Sixteen is avoided here

Acylphosphatase is a small enzyme that hydrolyzes acyl phosphates, and the target here is a bacterial version. The site is mostly loops, bordered by strands and a helix. Everything said below about structures and binding comes from computed predictions, not measurements.

Target sequence: MAKTAFKGYLSGLVQGVGMRYSVSQVAKEIGVSGGYVRNLRDGRVEVYIEGDEERVEELKRILESNEVGTGQIEEVEGEWLEPQENLTEFEIRK

Starting nanobody: QVKLEESGGGLVQAGRSLRLSCAASEHLSSLYSMGWFRQAPGKERESVAVINLEEDTTSYADSVKGRFTISRDNAKKTLYLQMNSLKPEDTAVYYCAAITEEYDFPSSWGQGTQVTVSS

Backbone model:
Amino acid sequence: MAKTAFKGYLSGLVQGVGMRYSVSQVAKEIGVSGGYVRNLRDGRVEVYIEGDEERVEELKRILESNEVGTGQIEEVEGEWLEPQENLTEFEIRK
Amino acid sequence: QVKLEESGGGLVQAGRSLRLSCAASEHLSSLYSMGWFRQAPGKERESVAVINLEEDTTSYADSVKGRFTISRDNAKKTLYLQMNSLKPEDTAVYYCAAITEEYDFPSSWGQGTQVTVSS
């Protein structure tokens, strides 16, 4: 299976609503290889996902459909990448 | 744990304005973030507006952007929600919440104040 990465930026009412925790739980349930989620000073949430393409696509789809937590994701902007960090777990970063 | 008490709700005609207040038991400068949430009958509680008290940045639900404004008065230990151009769909119990940095999630809630918007 092909390995890939996605770095996304979540816009909307995404901070203060448990988004980082909710994203990390979904990422672990899907079984991506690793990644991180963190709050940005501009009010967005940055998410980076590494793993099998099918699993990374599934997490991306869940974010785009606003099916994560009590927040309101209005837009997911991002790019597909070659895996940059070879992470072995999904982390919540500050 | 911070104690929060909402006030300012009531019955108001559509198109009119209302300002909600949330009195906190401690200085707002000691808190990370606060927000307003609402719950209409038969629906799940939803986020309305959040302010990060350290960065002084605000975010709003799409349904209230341009109509609602979250603000604070540190001297009065009070968070506000100015609600303009009210619509019947804004009818709900409105809750104030304090949000911790550790979880970035509401950890303390007020008991709520009812807002009813008549057409």
């Amino acid at each position: 299976m092909a390995k890939t990465a996605f770095k996304g930026y979540l816009s909307g009412l995404v901070q203060g609503v448990g988004m980082r925790y909710s994203v990390s739980q979904v990422a672990k349930e899907i079984g991506v290889s690793g990644g991180y989620v963190r709050n940005l000073r501009d009010g967005r949430v940055e998410v980076y996902i590494e793993g099998d393409e099918e699993r990374v696509e599934e997490l991306k789809r869940i974010l785009e459909s606003n099916e994560v937590g009590t927040g309101q994701i209005e837009e997911v902007e991002g790019e597909w990448l070659e895996p940059q960090e070879n992470l072995t777990e999904f982390e919540i970063r500050k | 744990q911070v104690k929060l008490e909402e006030s300012g709700g009531g019955l108001v005609q559509a198109g009119r304005s209302l300002r909600l207040s949330c009195a906190a038991s401690e200085h707002l400068s000691s808190l990370y973030s606060m927000g307003w949430f609402r719950q209409a009958p038969g629906k799940e509680r939803e986020s309305v507006a959040v302010i990060n008290l350290e960065e002084d940045t605000t975010s709003y639900a799409d349904s209230v952007k341009g109509r609602f404004t979250i603000s604070r008065d540190n001297a009065k230990k009070t968070l506000y929600l100015q609600m303009n151009s009210l619509k019947p769909e804004d009818t709900a119990v409105y809750y104030c919440a304090a949000i911790t940095e550790e979880y970035d999630f509401p950890s303390s809630w007020g008991q709520g104040t009812q807002v009813t918007v008549s057409s």

Numbering is sequential along each chain, with no antibody scheme. At the start, binder Ser47 and Val50 lie against target Leu13, while CDR3 meets the target's Gly16-Val17-Gly18 loop. Binder Glu55 and Lys65 form salt bridges with target Arg41 and Glu74, respectively.

With p.Phe105Arg in place, the target is predicted to be engaged better than by the starting design. In CDR3, Phe105 rests on target Val17 and Gly18, whereas arginine keeps only Gly18, and binder Ser47 loses a hydrogen bond to target Gln72. These losses don't explain the gain, but the variant becomes the current lead.

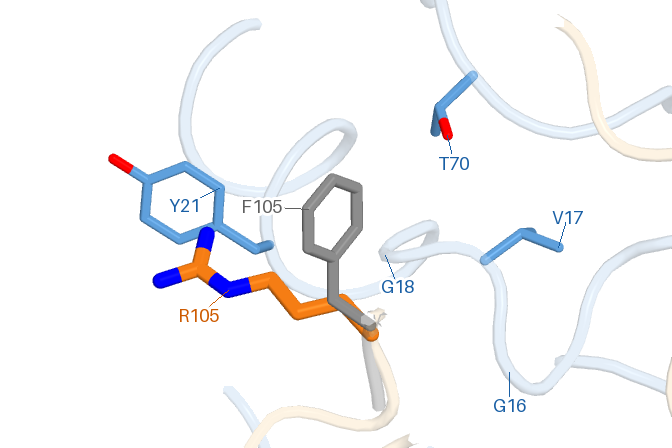
Binder p.Phe105Arg near target Val17 and Gly18, with the old side chain gray, the new one orange and target residues blue. Throughout, dashed lines are the polar contacts of just the one model drawn; the text goes by what most predictions agree on, which may be fewer bonds.

Owing to p.Val50Ser, the modelled complex weakens greatly. This CDR2 valine sits against target Leu13, and with serine no reliable pose emerges. A small polar group is probably a poor partner for that greasy leucine. Valine stays.

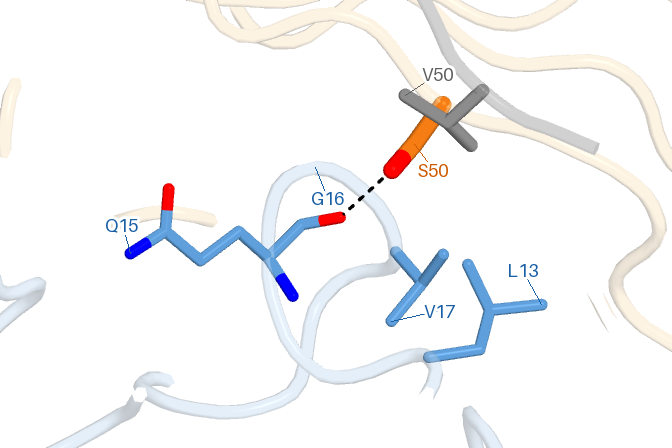
Binder p.Val50Ser beside target Leu13 and Val17.

Next, p.Ser59Leu leaves the binder's predicted hold much tighter. Serine at this CDR2 position touches only target Leu13, while leucine also reaches Gln15 and Gly43, and the bridge from binder Glu55 to target Arg41 reappears. The larger nonpolar side chain likely fills space that serine leaves open. This is now the current lead.

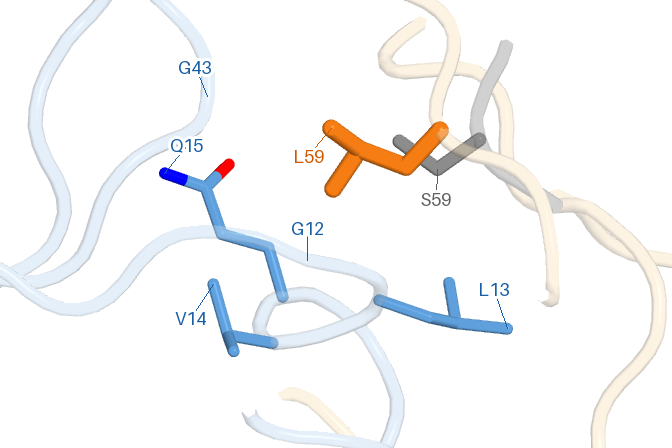
Binder p.Ser59Leu with target Leu13, Gln15 and Gly43.

For p.Tyr103His, the computed effect on binding is about neutral. Tyr103 in CDR3 only grazes target Gly18, and histidine makes no lasting contact, so there seems to be little to lose. The current lead stands.

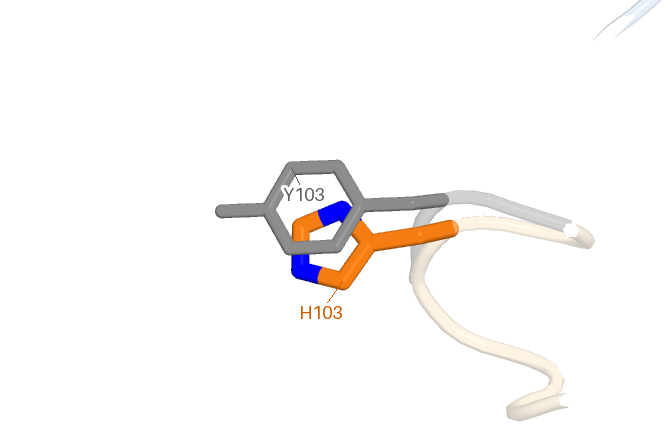
Binder p.Tyr103His, with no target residue near enough to draw.

Relative to the current lead, p.Tyr103Asp weakens the predicted association and is dropped. Aspartate trades the faint Gly18 contact for one with target Tyr21. Since histidine is tolerated, the trouble may be the negative charge or the missing ring rather than the loss of tyrosine itself.

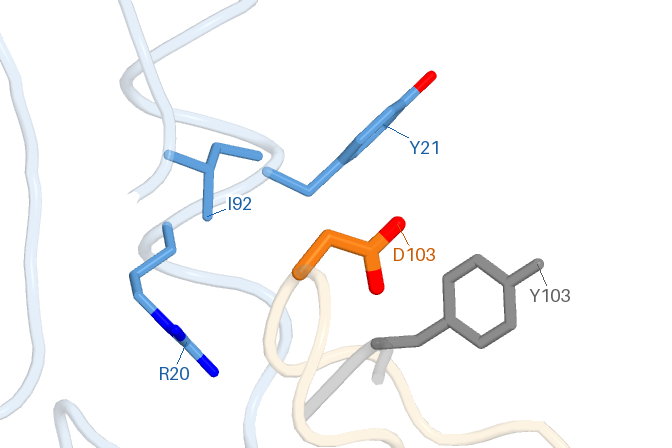
Binder p.Tyr103Asp near target Arg20 and Tyr21.

With p.Ser33Tyr, predicted binding goes down. Ser33 in CDR1 has no stable contact, while tyrosine hydrogen-bonds to target Gln15 and Asn39 and lies against Gln15 and Gly16. Target Gln72 also switches hydrogen-bond partners, from binder Asp62 to Ser47. The added contacts don't account for the decline, and serine is kept.

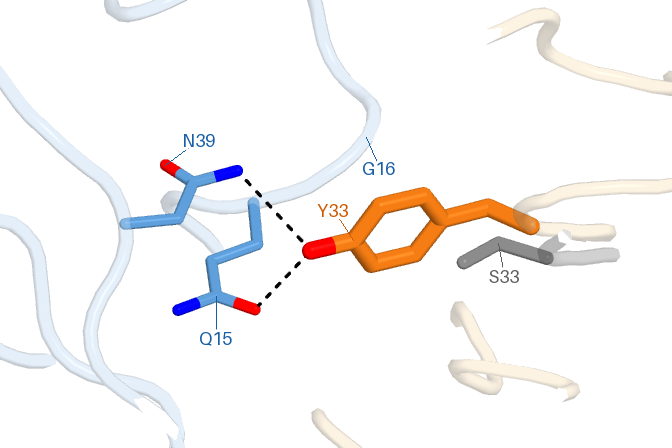
Binder p.Ser33Tyr with target Gln15, Gly16 and Asn39.

Once p.Ile99Leu is in place, the target is predicted to be engaged far worse than by the current lead. Both side chains at this CDR3 position touch target Gly16. Despite new framework contacts, though, binder Leu59 loses target Gly43, and binder Asp104 loses its backbone hydrogen bond to target Val17. Isoleucine's branching close to the backbone may help seat CDR3, and it stays.

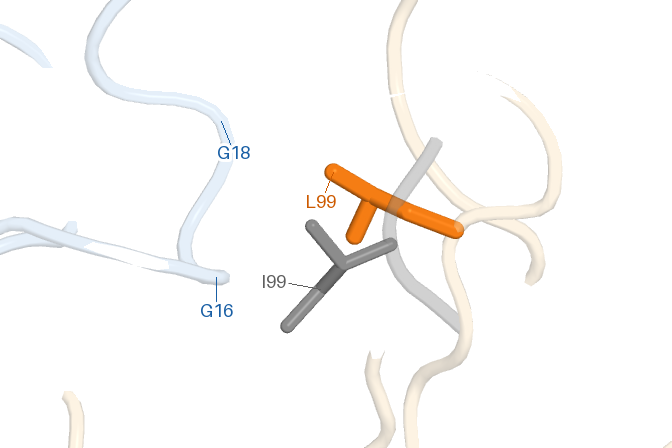
Binder p.Ile99Leu near target Gly16 and Gly18, with the old binder laid onto the new pose.

As a result of p.Pro106Leu, the modelled complex weakens sharply. Pro106 in CDR3 just brushes target Gly16. Leucine contacts Val17, but the binder shifts, gaining Gly16 through its Ser33 while losing the Arg41 salt bridge and the Gly43 contact. Proline's rigidity probably helps shape the loop, and the mutation is discarded.

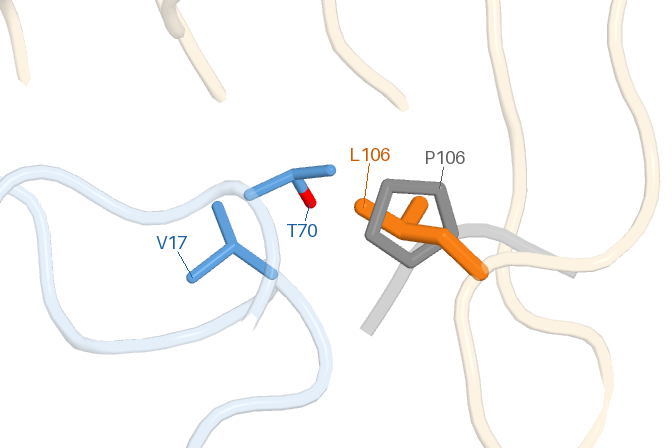
Binder p.Pro106Leu near target Val17 and Thr70, with the old binder laid onto the new pose.

In the next round, p.Tyr32Val leaves the predicted hold much looser. Tyr32 in CDR1 only skims target Asn39, and valine has no persistent contact. Target Gln72 again swaps binder Asp62 for Ser47. Such modest changes don't explain so large a drop. The current lead is unchanged.

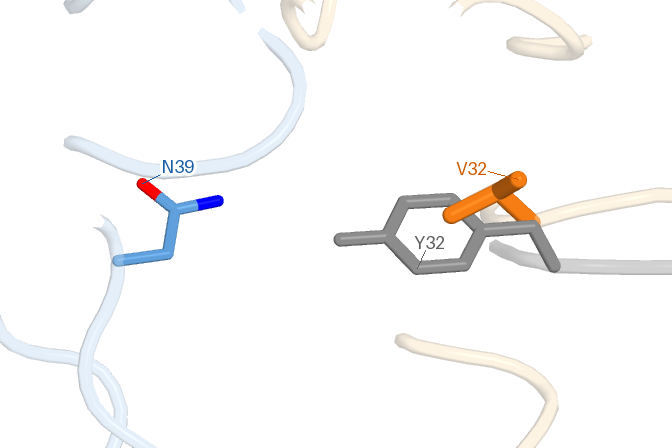
Binder p.Tyr32Val near target Asn39.

The computed effect of p.Val50Ile is roughly neutral. Isoleucine keeps the contact with target Leu13 and adds Val17. Taken with the serine result, this suggests that the position needs a hydrophobic side chain but gains little from extra bulk. Valine is retained.

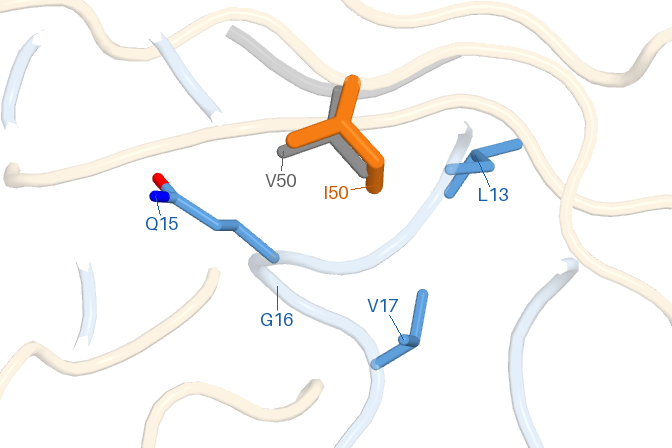
Binder p.Val50Ile against target Leu13 and Val17.

Compared with the current lead, p.Leu59Val greatly weakens the predicted association. The binder adopts a different pose, in which valine still touches target Leu13 but meets Val17, Thr70 and Gly71 instead of Gln15 and Gly43. Valine, like serine, is probably too short to span that patch, so leucine stays.

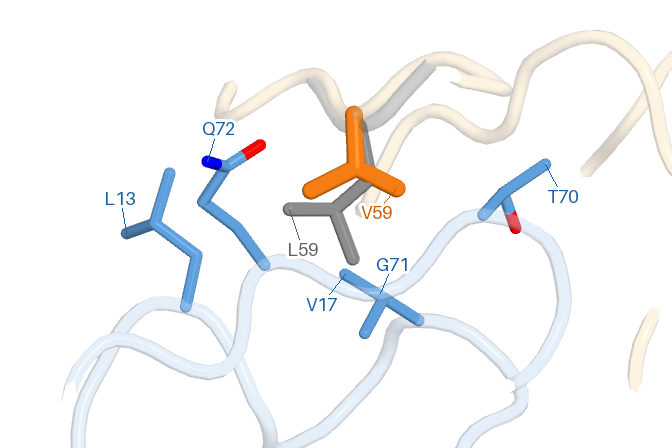
Binder p.Leu59Val with target Leu13, Val17, Thr70 and Gly71, with the old binder laid onto the new pose.

On making p.Asp104Asn, predicted binding falls steeply. Asp104 in CDR3 hydrogen-bonds to target Asn39 and the Gly16 backbone, while its own backbone bonds to those of Val17 and Gly18. With asparagine, no trustworthy pose is found. The two are nearly the same size, so the loop likely needs the charged carboxylate as an acceptor. Aspartate is kept.

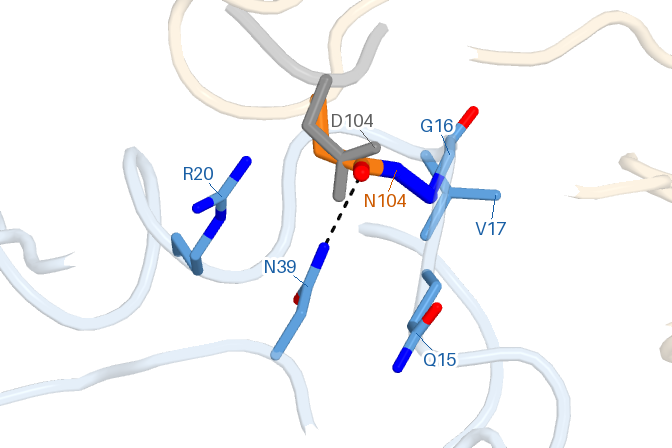
Binder p.Asp104Asn among target Gly16, Val17, Arg20 and Asn39.

With p.Glu55Asp in place, the target is predicted to be engaged about as well as before. Glu55 in CDR2 forms a salt bridge with target Arg41, which the shorter aspartate hardly reaches. The bridge therefore seems to contribute little, although new contacts from binder Phe37 and Ser47 could be compensating. The current lead stands.

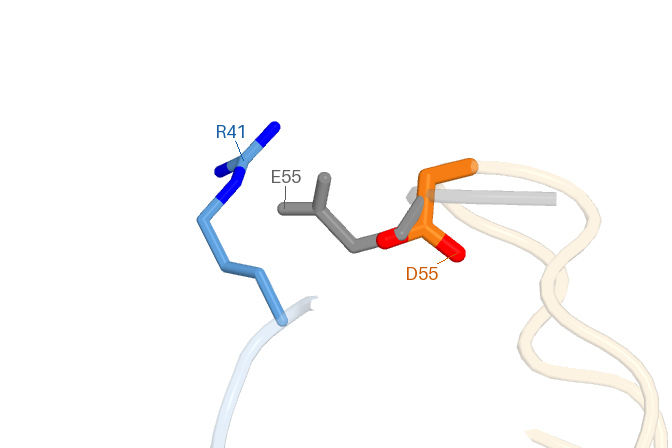
Binder p.Glu55Asp near target Arg41.

Owing to p.Tyr32Lys, the modelled complex becomes much weaker. Lysine gives up tyrosine's marginal contact with target Asn39 and finds no steady replacement, while binder Asp62 loses its bond to target Gln72. As with valine, the contacts offer no clear cause, and the mutation is dropped.

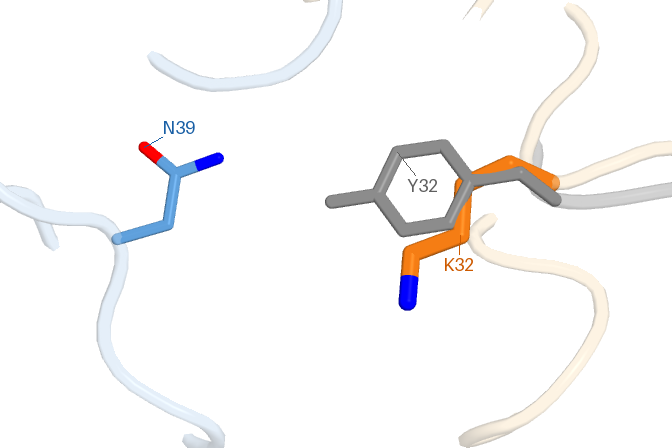
Binder p.Tyr32Lys near target Asn39.

At the same position, p.Tyr32Ala leaves the predicted hold about as it was. Alanine also lacks a stable contact, so the tyrosine ring appears dispensable. Valine and lysine may disturb the binder in ways alanine does not, but that is only an inference. Tyrosine remains.

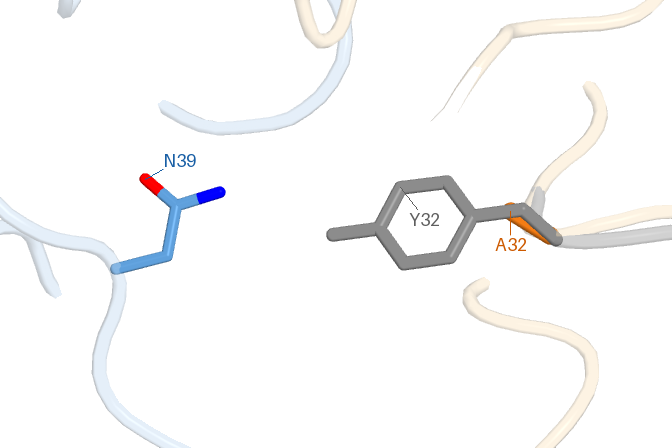
Binder p.Tyr32Ala near target Asn39.

For p.Glu55Trp, the computed effect on binding is favorable. The salt bridge gives way to tryptophan lying against target Leu40 and Arg41, and binder Asp104 gains a salt bridge with target Arg20. A broad ring plausibly suits the leucine and the long arginine side chain better than either acid does. This mutation is carried forward.

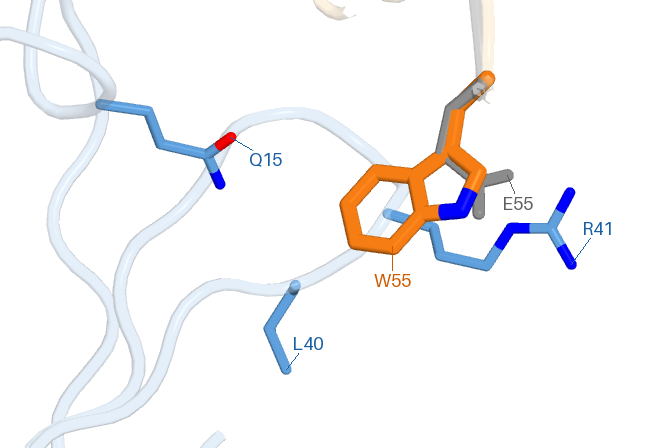
Binder p.Glu55Trp against target Leu40 and Arg41.

The best design overall is p.Glu55Trp/p.Ser59Leu/p.Phe105Arg. It has a confidently modelled interface and is predicted to bind far better than the starting nanobody.

Final sequence: QVKLEESGGGLVQAGRSLRLSCAASEHLSSLYSMGWFRQAPGKERESVAVINLEWDTTLYADSVKGRFTISRDNAKKTLYLQMNSLKPEDTAVYYCAAITEEYDRPSSWGQGTQVTVSS

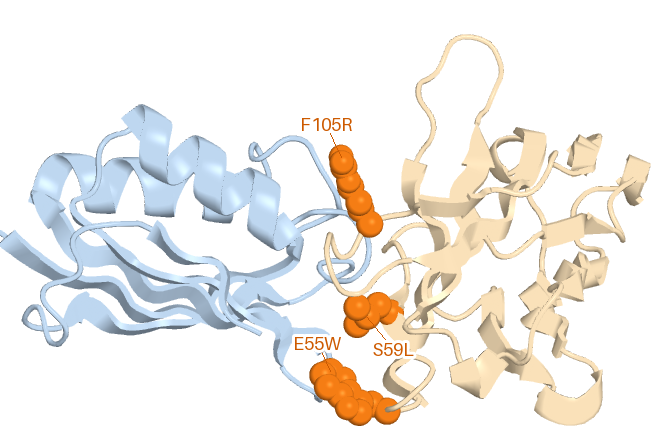
The whole final complex, with the target pale blue, the binder pale orange and side chains that differ from the start as orange spheres.

The predictions favor a binder that grips two neighboring parts of this target. One is the Gly16 to Gly18 loop with Arg20 and Asn39, which wants aspartate at binder position 104, supported by Ile99 and Pro106, with arginine preferred to phenylalanine at 105. The other is the surface formed by Leu13, Gln15, Leu40, Arg41 and Gly43, which wants hydrophobic CDR2 side chains: valine or isoleucine at 50, leucine at 59 and tryptophan at 55. Binder Thr57, Asp62 and Lys65 add polar contacts with target Arg41, Gln72 and Glu74, respectively, but their value is untested.

The same predictions argue against serine at binder position 50, short side chains at 59, asparagine at 104 and leucine at 99 or 106. They also disfavor aspartate at 103, valine or lysine at 32, and tyrosine at 33, even though that tyrosine adds hydrogen bonds.